The target is a VWFA domain-containing protein from Bacillota.

Target sequence: MSKTVNIVVDASGSMAEDDKNAVVKYLLNGICNVMGTPGFDDVEFALYQWGQESKKIDNLEKAKIEFAGRSPLSGLEELKQIIDENQTMIFVSDGNFNSGDKAHIKKMSVNIIPIFVGIDANRTILQDIATEKVVYSVTDFMQAVYECV

Starting nanobody, numbered sequentially rather than by an antibody scheme: QVQLVESGGGLVQAGGSLTLSCVASGRTIRGFPMGWFRQAPGKEREFVAAITARDRTTNYADSVKGRFTISRDDAKNTVYLQMNSLKPEETAVYYCAANVLSGLSTDPDNYNYWGQGTQVTVSS

A model of the two together, with the target as the first chain:
Amino acid sequence: MSKTVNIVVDASGSMAEDDKNAVVKYLLNGICNVMGTPGFDDVEFALYQWGQESKKIDNLEKAKIEFAGRSPLSGLEELKQIIDENQTMIFVSDGNFNSGDKAHIKKMSVNIIPIFVGIDANRTILQDIATEKVVYSVTDFMQAVYECV
Amino acid sequence: QVQLVESGGGLVQAGGSLTLSCVASGRTIRGFPMGWFRQAPGKEREFVAAITARDRTTNYADSVKGRFTISRDDAKNTVYLQMNSLKPEETAVYYCAANVLSGLSTDPDNYNYWGQGTQVTVSS
């Protein structure tokens, strides 16, 4: 019985700073390394961006996430139409979004697991949206995915 | 390092049937959406069928709908394409492919792992 894990990447402009975009690319390439291996043989992934354009990403290796501007509330509303709230969400962000967006992000999934990016990440805002009040670093991506199985 | 190997191709008369198999190795395919594509000489690779990692969700090219059936047996790490009522224009090399992201993509660029292909020739 496979489980779907939805990975949502904050594509705001601050996510392009201090090599955060390269770290995000490294994290996403981790999907290719874990699929079908022991412990992950029953997990499938879906990938989305939340930003100036909010959409499902269909091509992991050729996708170029445009990190720019602020990620708008309307983008969360668009993603909510296509993301099954009963599936776990891994939320990848530096936490540089409006505090008013927290309630809307929390409604995206029954189980939200944030991964912070950047030494300047706002871990407090990310902890506030975390279902278990735990925020993972990028190097802990595997542990975050294990929370889904 | 998913290796995909197709088999079951060959020569068949128009109106006949073939079953193609795609055996995966290296990793289990349980979490991979899978697809079949085909390429006739001088043409671009075209979508035939896709199946999600969750069973029973399928998508077919309009030209094969109702005649072809994609299925999977995750215990055998194998994907199948049952082809019935074959037509001469379906002569092509058929490829099995695996995607690392969920969905029923018809775009070959979205698939990460490919087999070497198996020839199907439909005589008139």

All structures and binding effects here are computed predictions, not experimental measurements.

The binder's CDR3 residue L101 rests against target F45, L47, D58 and L60, while its N110 touches target D58 and hydrogen-bonds to N59. Could you assess whether L to F at position 101, with N to G at 110, makes a better or a worse binder?

Result: A far worse binder, by prediction, with no reliable pose. Extra bulk at 101 or the lost hydrogen bond at 110 could be responsible. The starting design remains the reference, the best so far, on which each new variant is built.

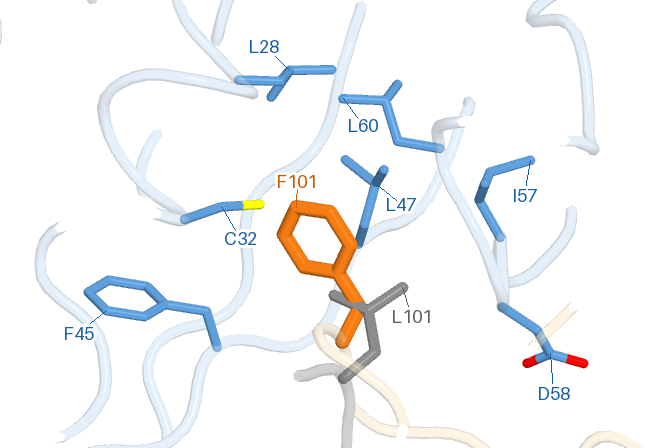
L to F at 101 near target F45, L47 and L60, with the old side chain gray, the new one orange and target residues blue. Dashes in these pictures mark polar contacts in a single prediction; some don't hold up in repeat predictions, and the text doesn't count them.

Binder T28 in CDR1 and S102 in CDR3 make backbone-to-backbone hydrogen bonds with target G36 and F45, respectively. Relative to the reference, is the variant with T to P at position 28 and S to P at 102 tighter or looser?

Result: Much looser in the prediction, which finds no convincing placement. Proline lacks an amide hydrogen and restricts the backbone, so it may disrupt either pairing.

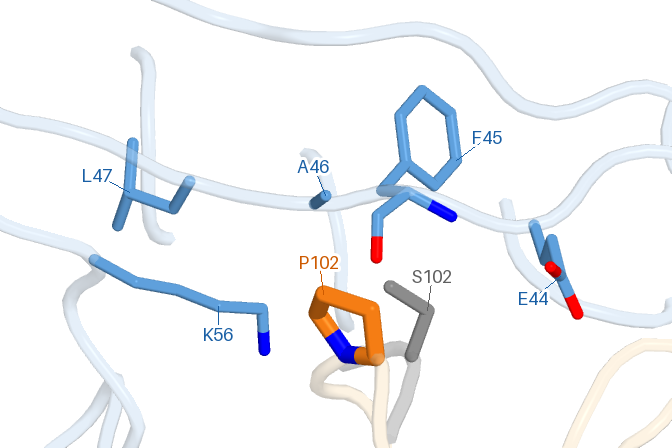
S to P at 102, overlaid on the reference pose near target F45 and K56.

In CDR1, binder R30 lies against target D42. Does R to Y at position 30 weaken or strengthen binding?

Result: It greatly weakens predicted binding, leaving the pose uncertain. This acidic target loop probably suits a flexible, positive side chain better than a neutral ring.

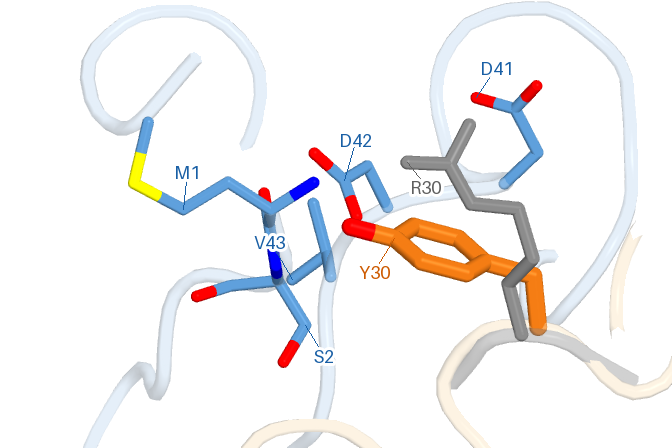
R to Y at 30, overlaid on the reference pose near target D41 and D42.

Binder A53 in CDR2 only grazes target E44. If I order the variant with A to Y at position 53, should I expect better or worse binding?

Result: Far worse; predicted binding drops, and no dependable pose emerges. There may be too little room for a ring here.

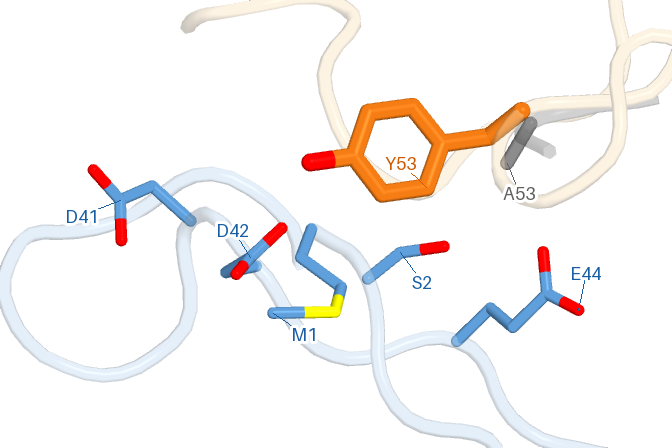
A to Y at 53, overlaid on the reference pose near target D42 and E44.

Binder T28 touches target G36 and D41, while CDR3's N99 just brushes target M35. Would T to S at position 28, with N to R at 99, make a better or a worse binder?

Result: A better binder, as modelled, and both mutations carry forward. Binder S28 keeps the backbone bond to target G36, and binder A53 settles against target E44. The new arginine forms a salt bridge with target D58 and a hydrogen bond to its backbone. That pairing plausibly helps, though neither mutation is tested alone.

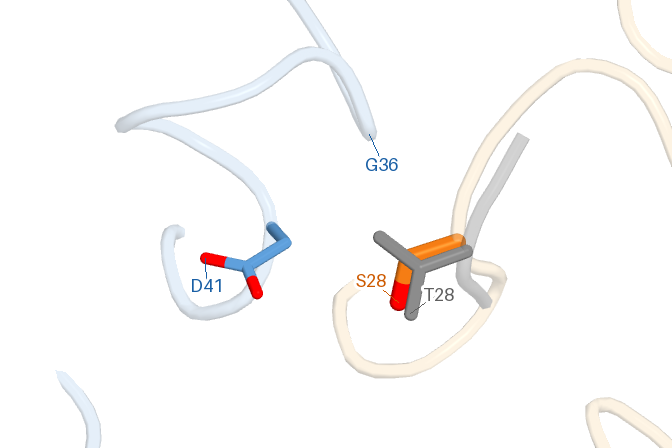
T to S at 28 beside target G36 and D41.

In CDR3, binder Y113 hydrogen-bonds to the backbone of target C32. Is the variant with Y to R at position 113 tighter or looser than the reference?

Result: Much looser, by prediction. The arginine trades that bond for a salt bridge with target E61, and binder R27 gains contact with target T37. The new charge pair seems a poor substitute for tyrosine's fit beside the target helix.

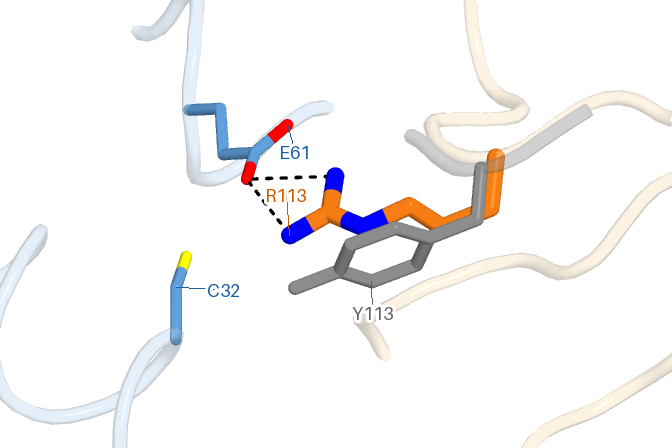
Y to R at 113 with target C32 and E61.

Binder N110 sits against target D58 and hydrogen-bonds to N59. Does N to D at position 110 weaken or strengthen binding?

Result: It strengthens predicted binding and joins the reference. Aspartate keeps both contacts, but puts a negative charge near target D58, so the local contacts do not explain the gain. Elsewhere, binder R54 gains a hydrogen bond to target T4, while binder L101 loses contact with target L60.

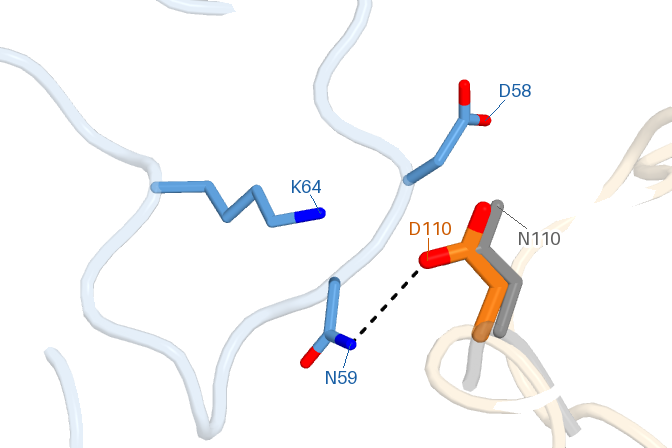
N to D at 110 near target D58, N59 and K64.

Binder D110 now bonds to target N59 beside the like-charged D58. I'm considering ordering D to Y at position 110: does it bind better or worse than the reference?

Result: Worse; computed binding falls sharply. Tyrosine touches target D58 and N59 but loses the hydrogen bond. A compact hydrogen-bonding group may matter more here than relief from charge repulsion.

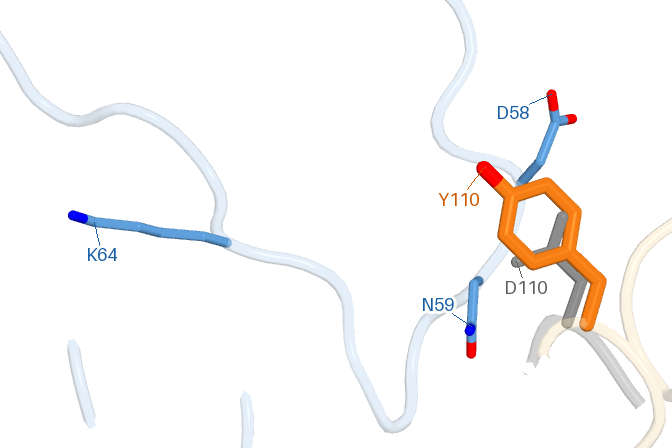
D to Y at 110 near target D58, N59 and K64.

Binder F32 in CDR1 leans on target M35. In CDR2, R54 hydrogen-bonds to target S2 and T4 and forms a salt bridge with E44. Could you judge whether F to E at position 32, with R to Y at 54, gives a better or a worse binder?

Result: A far worse binder is predicted, with no trustworthy pose. Placing a charge against methionine and removing a salt bridge could each be costly.

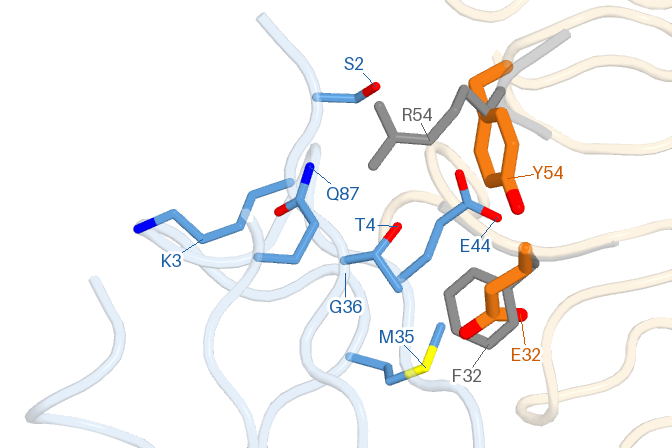
R to Y at 54 and F to E at 32, overlaid on the reference pose near target T4, M35 and E44.

Binder G31 in CDR1 makes only glancing contact with target M35, D41, V43 and E44. Compared with the reference, is G to K at position 31 tighter or looser?

Result: Much looser in the model, which cannot place the binder reliably. Despite the nearby acids, lysine may be too long for this space.

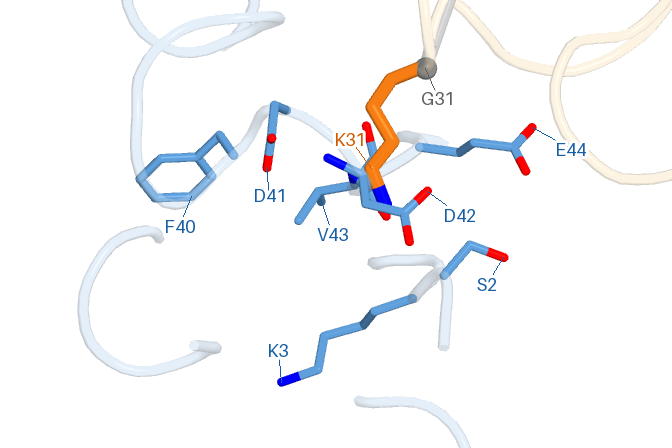
G to K at 31, overlaid on the reference pose near target D41, V43 and E44.

Binder S28 contacts target G36 and D41, while binder G31 skims the target around V43. Does S to Y at position 28, with G to S at 31, weaken or strengthen binding?

Result: It strengthens modelled binding, and both mutations enter the reference. Binder Y28 retains the backbone bond to target G36 and contact with D41. Binder S31 nestles against target D42 and V43, hydrogen-bonding to the V43 backbone. Serine may fit where lysine cannot, although its contribution is not separated from tyrosine's.

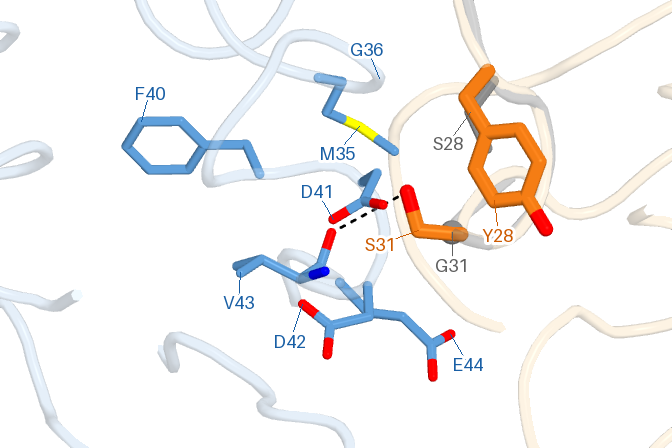
G to S at 31 and S to Y at 28 near target G36, D41, D42 and V43.

Binder R30 meets target D42, and binder F32 covers target M35 and G36. Before I order R to G at position 30 with F to N at 32, is binding likely to be better or worse?

Result: Far worse; predicted binding drops and the pose is unresolved. The likely cost is losing positive charge by the acidic loop, nonpolar cover for methionine, or both.

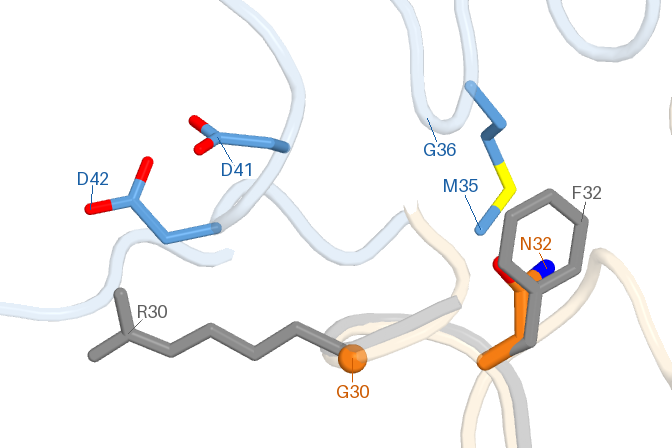
F to N at 32 and R to G at 30, overlaid on the reference pose near target M35 and D42.

Binder F32 rests on target M35 and G36, while binder Y113 now only grazes target C32. Would F to M at position 32, with Y to K at 113, make a better or a worse binder?

Result: A much worse binder, by prediction. The methionine still reaches target M35 but not G36, and the lysine finds no stable partner. Either ring may matter, and the earlier arginine variant also suggests that 113 prefers tyrosine to a positive side chain.

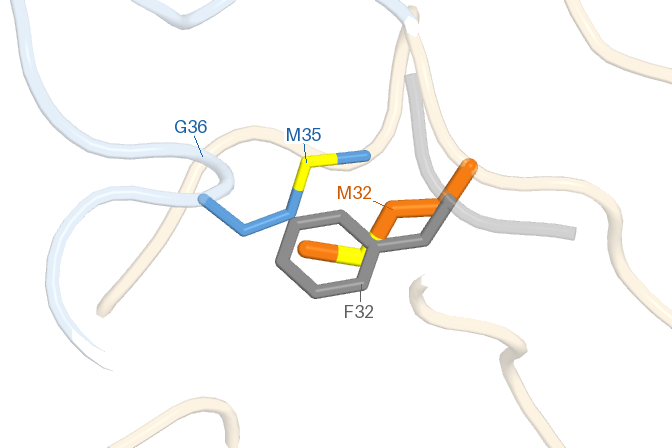
F to M at 32 beside target M35 and G36.

Binder S102 uses its backbone to bond with target F45 and K56, and binder F32 lies over target M35 and G36. Is the variant with F to L at position 32 and S to N at 102 tighter or looser than the reference?

Result: Far looser, as computed, without a credible pose. Leucine may not reproduce the ring's flat surface, or asparagine may crowd the backbone pairing.

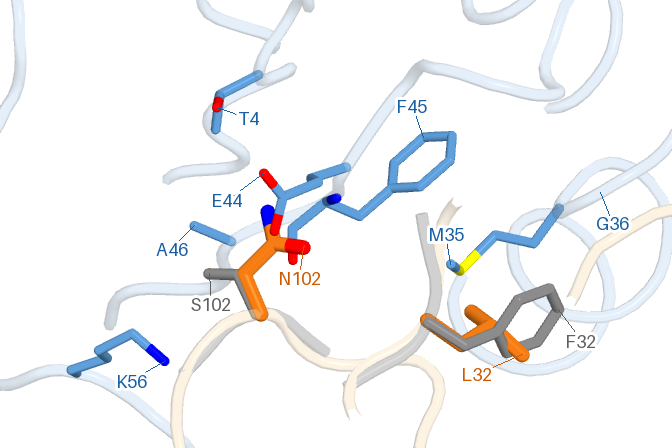
S to N at 102 and F to L at 32, overlaid on the reference pose near target M35, F45 and K56.

Binder L101 touches target F45, L47 and D58, next to binder S102 and its backbone bonds. Does L to F at position 101, with S to A at 102, weaken or strengthen binding?

Result: It weakens predicted binding. Alanine preserves the backbone bonds and touches target E44, while phenylalanine additionally reaches target C32 and L60. However, binder V100 loses contact with target I31, and binder S31 no longer nestles against target V43. The larger ring may shift its neighbours, but the two mutations' effects cannot be separated.

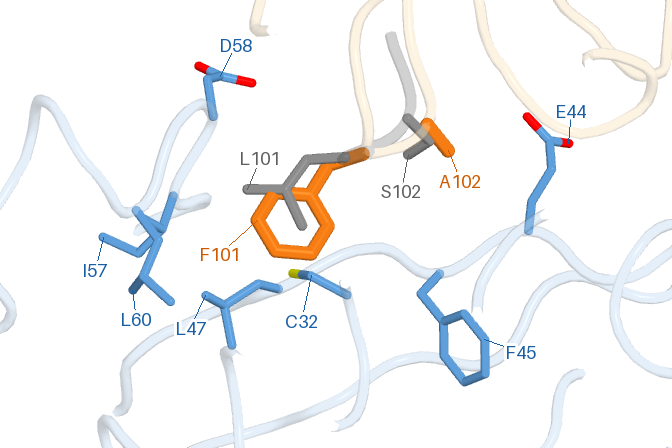
L to F at 101 and S to A at 102 among target C32, E44, F45, L47 and L60.

Binder R99 forms a salt bridge with target D58, and binder L101 sits against target F45, L47 and D58. Suppose I order R to F at position 99 with L to G at 101: does it bind better or worse than the reference?

Result: Worse; expected binding falls steeply. Phenylalanine touches target D58 and N59 without arginine's polar bonds, and glycine scarcely reaches the target. Binder R54 also loses its salt bridge with target E44. Lost charge pairing and a vacated hydrophobic patch could both contribute.

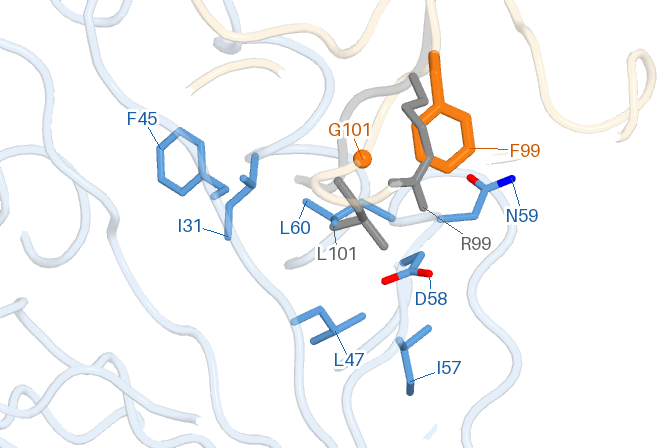
L to G at 101 and R to F at 99 near target F45, L47, D58 and N59.

The best design overall carries T to Y at position 28, G to S at 31, N to R at 99 and N to D at 110. It is predicted to bind far better than the start, with a confidently modelled interface.

Final sequence: QVQLVESGGGLVQAGGSLTLSCVASGRYIRSFPMGWFRQAPGKEREFVAAITARDRTTNYADSVKGRFTISRDDAKNTVYLQMNSLKPEETAVYYCAARVLSGLSTDPDDYNYWGQGTQVTVSS

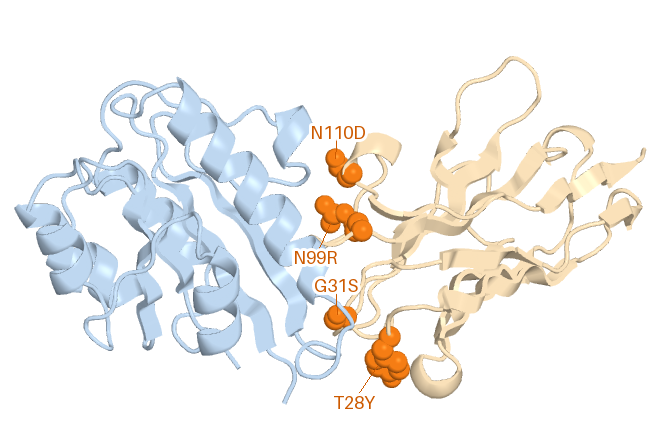
The final complex, with the target pale blue, the binder pale orange and side chains that differ from the start as orange spheres.

What does this target want from a binder? In CDR1, the predictions favor R27 bonding to the target backbone at C32 and M35, and a backbone at 28 free to pair with target G36. They also favor arginine at 30 beside target D42, a small polar residue at 31 by target V43, and phenylalanine at 32 over target M35. In CDR2, they favor a small residue at 53 and arginine at 54 opposite target E44.

In CDR3, the favored arrangement has arginine at 99 paired with target D58, and aliphatic V100 and L101 covering target I31, M35, F45 and L47. Binder S102 pairs with the backbone of target F45, binder D109 forms a salt bridge with target K62, and aspartate at 110 and tyrosine at 113 are preferred.

The predictions argue against tyrosine at 30, 53 or 110, lysine at 31 and arginine at 113. With less certainty, because those mutations come in pairs, they also discourage proline at 28 or 102 and replacing binder F32, R54, R99 or L101.